Side-chain replacements in a minibinder for a bacterial peptidylprolyl isomerase

The target is a bacterial peptidylprolyl isomerase, with this sequence: MSQVRASHILLMYKGSMRSTATRSKDEALQQITDLKSQIDSGADFADLARKHSDCPSSRSGGDLGSFGKGQMVKPFEDATYSMEVGHTSGIVETDFGYHLIQRTG

The starting minibinder has this sequence: GMSFEEFKREMERLIKEKKYGAADKVFEKYIKENGGNPSPYFMLFAPRLPKEVADEMMEKYMR

All structures and binding effects described here come from computation, and none has been measured in a laboratory.

How does the starting binder fare with F4V+N37D+D55N? F4 sits in its first helix, N37 in a loop and D55 in its fourth helix. None has known contacts, because the starting design has no reliable placement on the target. The candidate scores below the start and is also unplaced. It shrinks an aromatic side chain and moves a negative charge, but these effects cannot be separated.

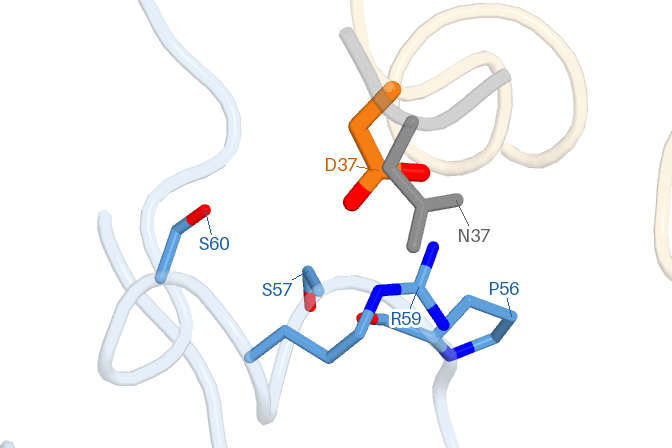
Binder N37D near target P56, S57, R59 and S60, with the binders superimposed, the old side chain gray, the new one orange and target residues blue. Throughout, dashed lines are the polar contacts of just the one model drawn; the text counts only contacts that most of the models share.

What happens with M43N, in the binder's third helix? The methionine has no assignable partner. Predicted binding is reduced, and the binding mode remains uncertain. Asparagine is shorter, more polar and less suited to a helix, any of which might matter. The start remains the working design.

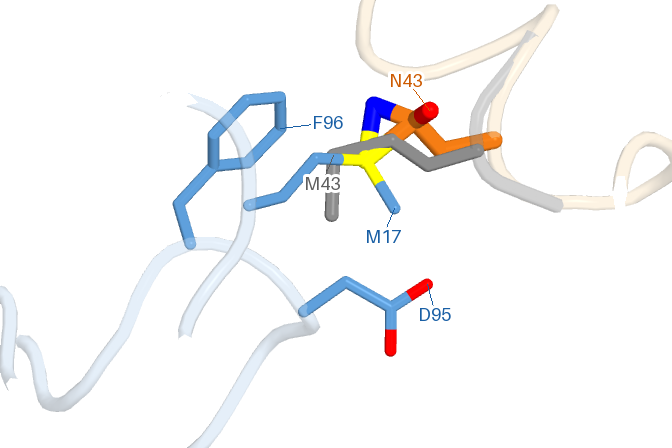
Binder M43N in superimposed models, with target M17, D95 and F96.

What is the effect of F4I+S39T+L44M? These binder residues, one in the first helix and the others in the third, have no established contacts. The candidate ranks lower and is set aside. The replacements roughly preserve polarity while altering shape, but with no trustworthy pose there are no contacts to explain the result.

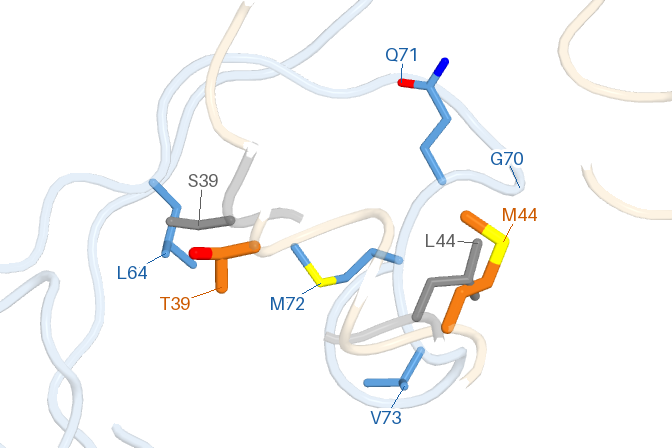
Binder L44M and S39T, with target L64, G70, Q71, M72 and V73.

How does L44E compare with the start? The third-helix leucine has no defined partner on the target. This candidate is a poorer predicted binder and still lacks a dependable pose. Burying glutamate's charge could be costly, but uncharged methionine also appeared here in a lower-ranking candidate, so charge may not be the whole story.

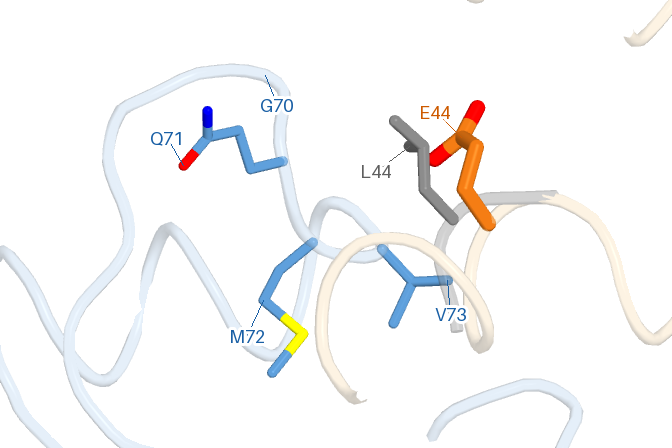
Binder L44E beside target G70, Q71, M72 and V73.

What follows from F4Y, which adds a hydroxyl to a ring in the binder's first helix? Contacts for the phenylalanine are undetermined. The candidate scores below the start, and its position on the target is just as unclear. Every candidate that alters F4 has ranked lower, hinting that the plain ring is preferred, though only this one changes it alone.

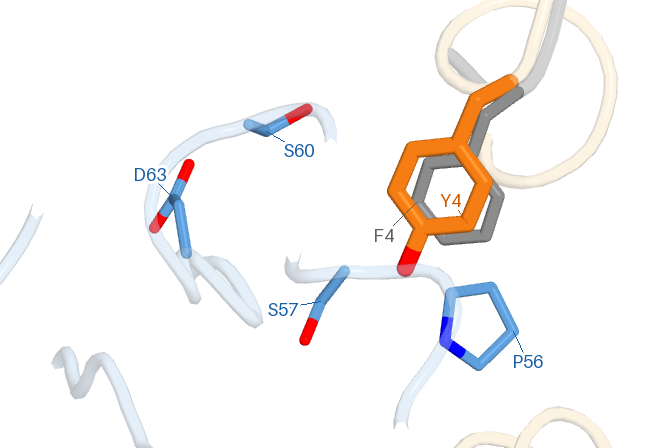
Binder F4Y in superimposed models, with target P56, S57, S60 and D63.

What does D55N do by itself? The aspartate, in the binder's fourth helix, has no identifiable target contact. Predicted binding is improved, and this becomes the working design. The binder now takes a credible pose, with N55 against target R18. An acid might seem the natural partner for arginine, yet the neutral amide is preferred, perhaps because it is easier to bury partly. The earlier loss with F4V+N37D+D55N therefore probably came from one or both of the other replacements.

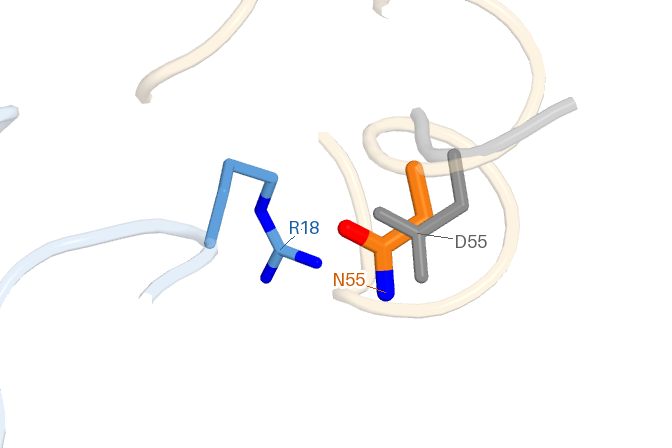
Binder D55N next to target R18.

How does the working design respond to P47I? This proline in the binder's third helix rests against target M17. The candidate ranks far lower and is dropped. The model can no longer place the binder with confidence. Proline's compact ring restricts the backbone, so isoleucine may disturb both the local helix shape and the fit against M17.

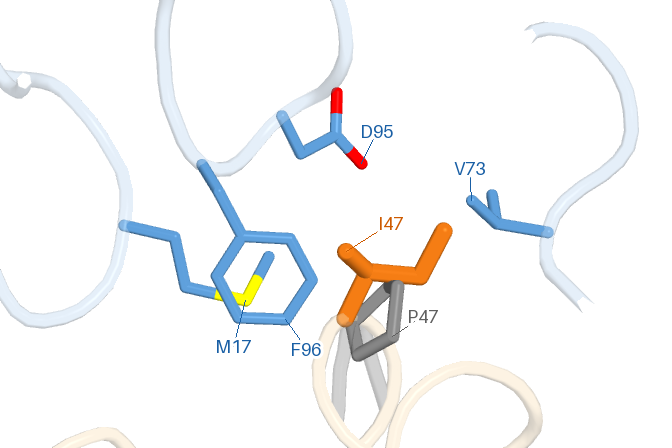
Binder P47I in superimposed models, with target M17, V73, D95 and F96.

What about N55E? Binder N55 lies against the arginine at target position 18. Predicted binding is greatly reduced, so asparagine stays. The glutamate candidate has no reliable pose. Both acids tried here fare worse than the amide, suggesting that this position disfavors negative charge, although glutamate's extra length may also count.

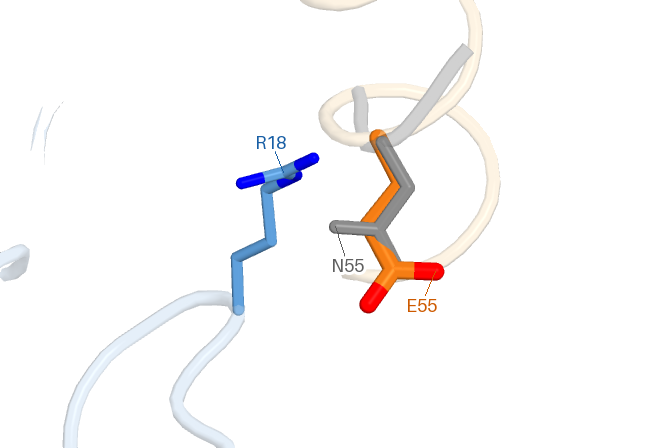
Binder N55E with the side chain of target R18.

What comes of A54D, one position earlier in the same helix? The small binder alanine also touches target R18. The candidate scores far below the working design and is discarded. Its placement becomes uncertain. Aspartate adds bulk and charge and supports a helix less well than alanine, and a nearby arginine apparently cannot compensate.

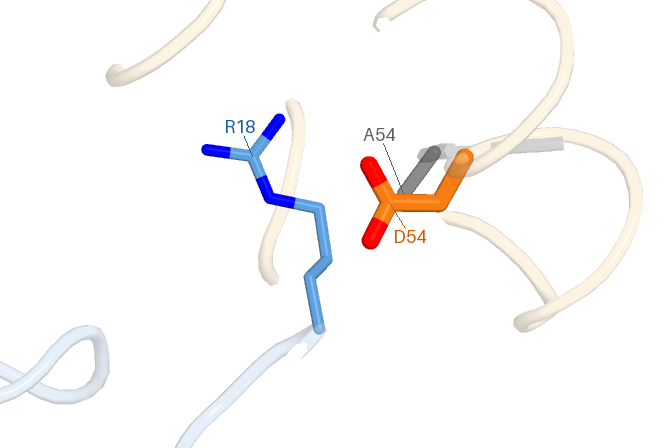
Binder A54D alongside target R18.

How does Y41L+F42W+P47I perform, with every replacement in the binder's third helix? Y41 leans on target Q71, F42 grazes target F96, and P47 meets target M17. This is a much poorer predicted binder, and nothing is kept. No convincing pose survives. P47I caused a similar fall alone and could account for this one, so little can be concluded about its companions.

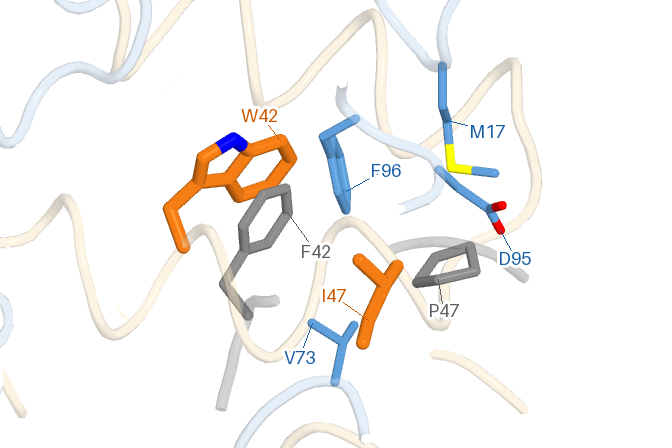
Binder P47I and F42W, with target M17, V73, D95 and F96.

Where does S39M+F42W+R48K rank? In the binder's third helix, S39 only brushes target L64, F42 only brushes target F96, and R48 has no lasting contact. It ranks higher and becomes the working design. M39 reaches target C55, P56 and L64, W42 settles against F96, and K48 still has no steady partner. Binder P47 also gains contact with F96, while binder N37 loses target G65 and binder M43 loses target F76. The larger hydrophobic side chains plausibly fill underused space, but this candidate cannot apportion the credit.

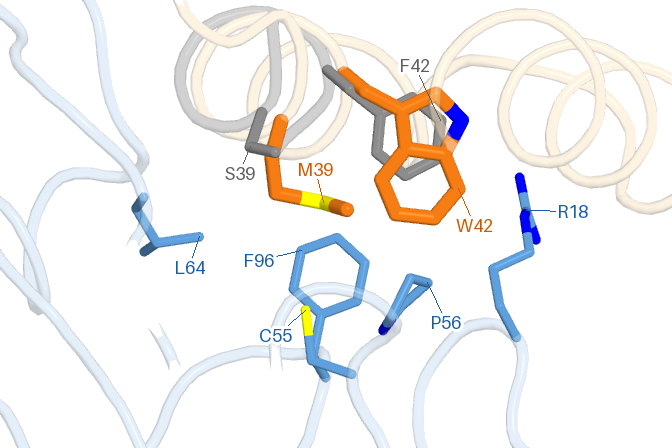
Binder S39M and F42W, with target R18, C55, P56, L64 and F96.

What happens when M39S restores the serine, leaving W42 and K48 in place? Binder M39 lies across target C55, P56 and L64. Predicted binding is sharply reduced, and methionine is retained. With serine, the pose is no longer dependable. This reversal isolates position 39 and shows that it matters in this background, probably because a long, flexible, nonpolar side chain covers a patch that serine hardly reaches.

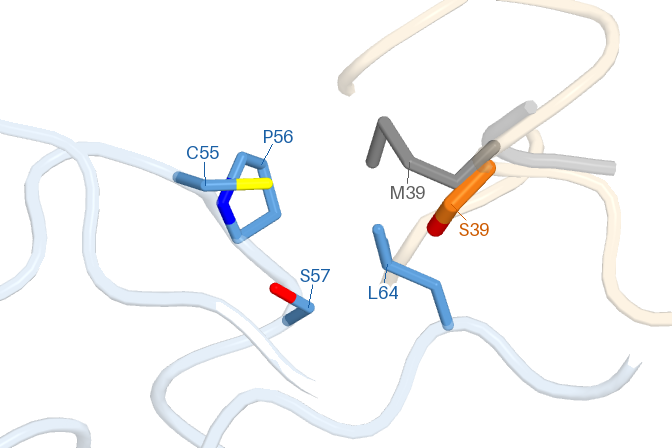
Binder M39S, with target C55, P56, S57 and L64.

How does Y41L fare alone? The binder's third-helix tyrosine sits against target Q71. The candidate is a better predicted binder and takes over as the working design. Leucine touches the same glutamine, so the contacts do not explain the gain, though its stronger preference for helices might. A replacement from an unsuccessful combination can thus help when tested separately in another background.

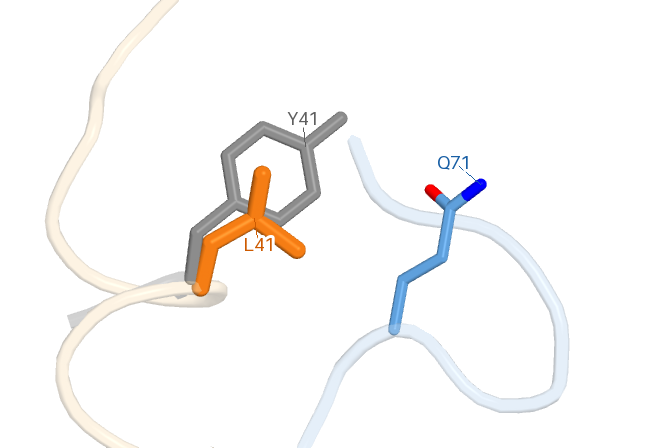
Binder Y41L beside target Q71.

What is the result of P40W+P47I+K51Q? In the binder's third helix, P40 nestles against target L64, F67 and M72, and P47 against M17 and F96, while fourth-helix K51 touches target R18. The candidate scores far below the working design, which stays as it is. The binder loses its well-defined pose. Tryptophan may be too large for the space P40 occupies, but P47I is again present and could suffice to explain the fall.

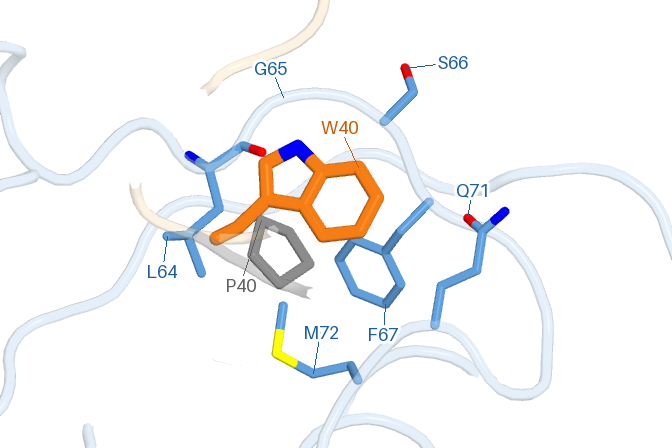
Binder P40W, with target L64, G65, S66, F67, Q71 and M72.

What does G21E do in the binder's second helix? The glycine makes no persistent contact with the target. Predicted binding is essentially unchanged, and the replacement is not carried forward. Glutamate finds no partner either. A position away from the interface can presumably accept added size and charge with little consequence.

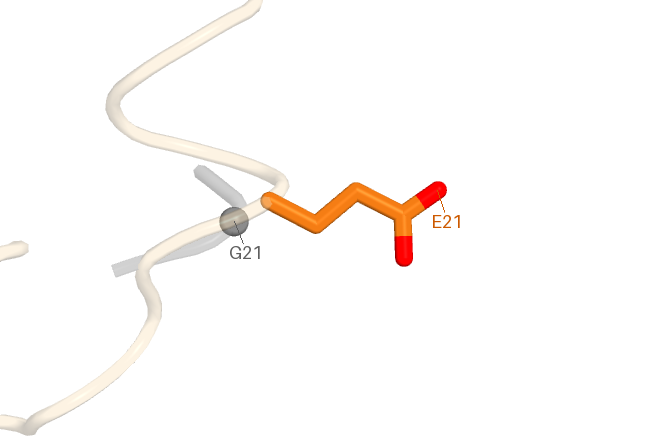
Binder G21E, with no target residue close enough to be drawn.

How does K25R+G35P+K51D compare? Binder K25, in the second helix, and G35, in a loop, have no steady target partners, while K51 lies against target R18. The candidate scores above the working design and replaces it. R25 and P35 remain without steady contacts, and D51 only grazes R18. Elsewhere, binder N55 packs against R18 and hydrogen-bonds to it, and binder M43 regains target F76. Binder L41 loses target Q71, and the backbone hydrogen bonds from binder A46 and L49 to R18 disappear. Removing a positive charge near the arginine may ease repulsion, and proline may stiffen the loop, but no replacement is tested alone.

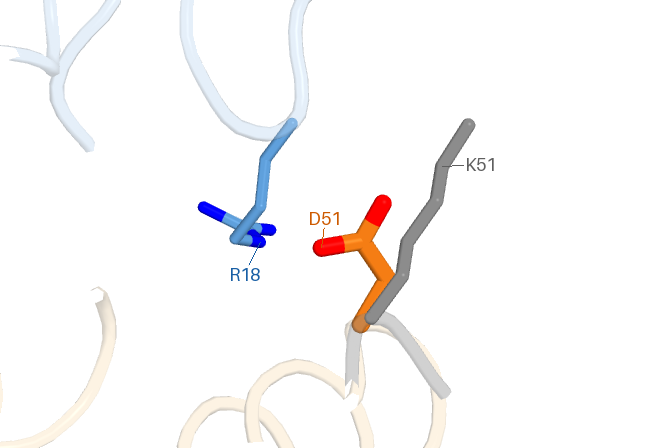
Binder K51D near target R18.

That candidate is the best overall, ranking far higher than the start and having a confidently modelled interface. It carries K25R+G35P+S39M+Y41L+F42W+R48K+K51D+D55N, giving this sequence: GMSFEEFKREMERLIKEKKYGAADRVFEKYIKENPGNPMPLWMLFAPKLPDEVANEMMEKYMR

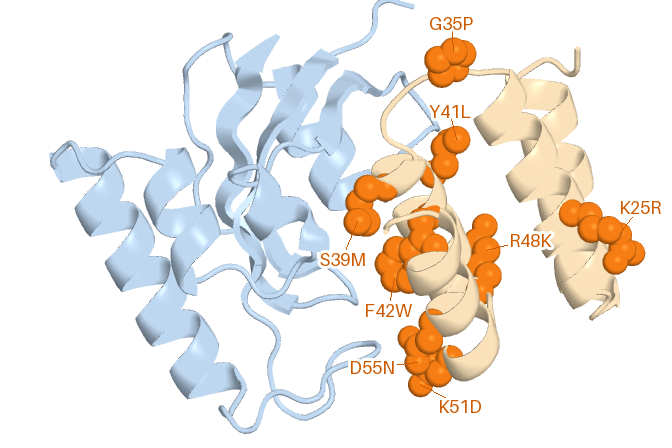
The whole final complex, with the target pale blue, the binder pale orange and side chains that differ from the start shown as orange spheres.

For this target, the predictions favor a largely hydrophobic face on the binder's third helix. Position 39 suits a long nonpolar side chain such as methionine, covering target C55, P56 and L64. Compact prolines fit at 40, against L64, F67 and M72, and at 47, against M17 and F96. Binder M43 meets target M72, F76 and F96, and binder L44 meets Q71 and M72. Binder W42 and A46 also cover F96, with W42 reaching R18, although the tryptophan's own contribution is never isolated. Leucine is preferred to tyrosine at 41, for reasons the contacts leave open.

Around that face, the predictions favor a neutral amide at binder position 55 to hydrogen-bond with target R18. Binder F4 rests on target G70 and Q71, binder N37 touches L64 and hydrogen-bonds to the backbone of D63, and binder M58 lies on P56.

The models disfavor serine at binder position 39, isoleucine at 47, asparagine at 43, tyrosine at 4 and glutamate at 44, though the last three are tested only on the unplaced starting design. They also disfavor aspartate at 54 and either acid at 55. The best design does carry aspartate at 51, at the fringe of R18, so negative charge near this arginine has to be judged position by position.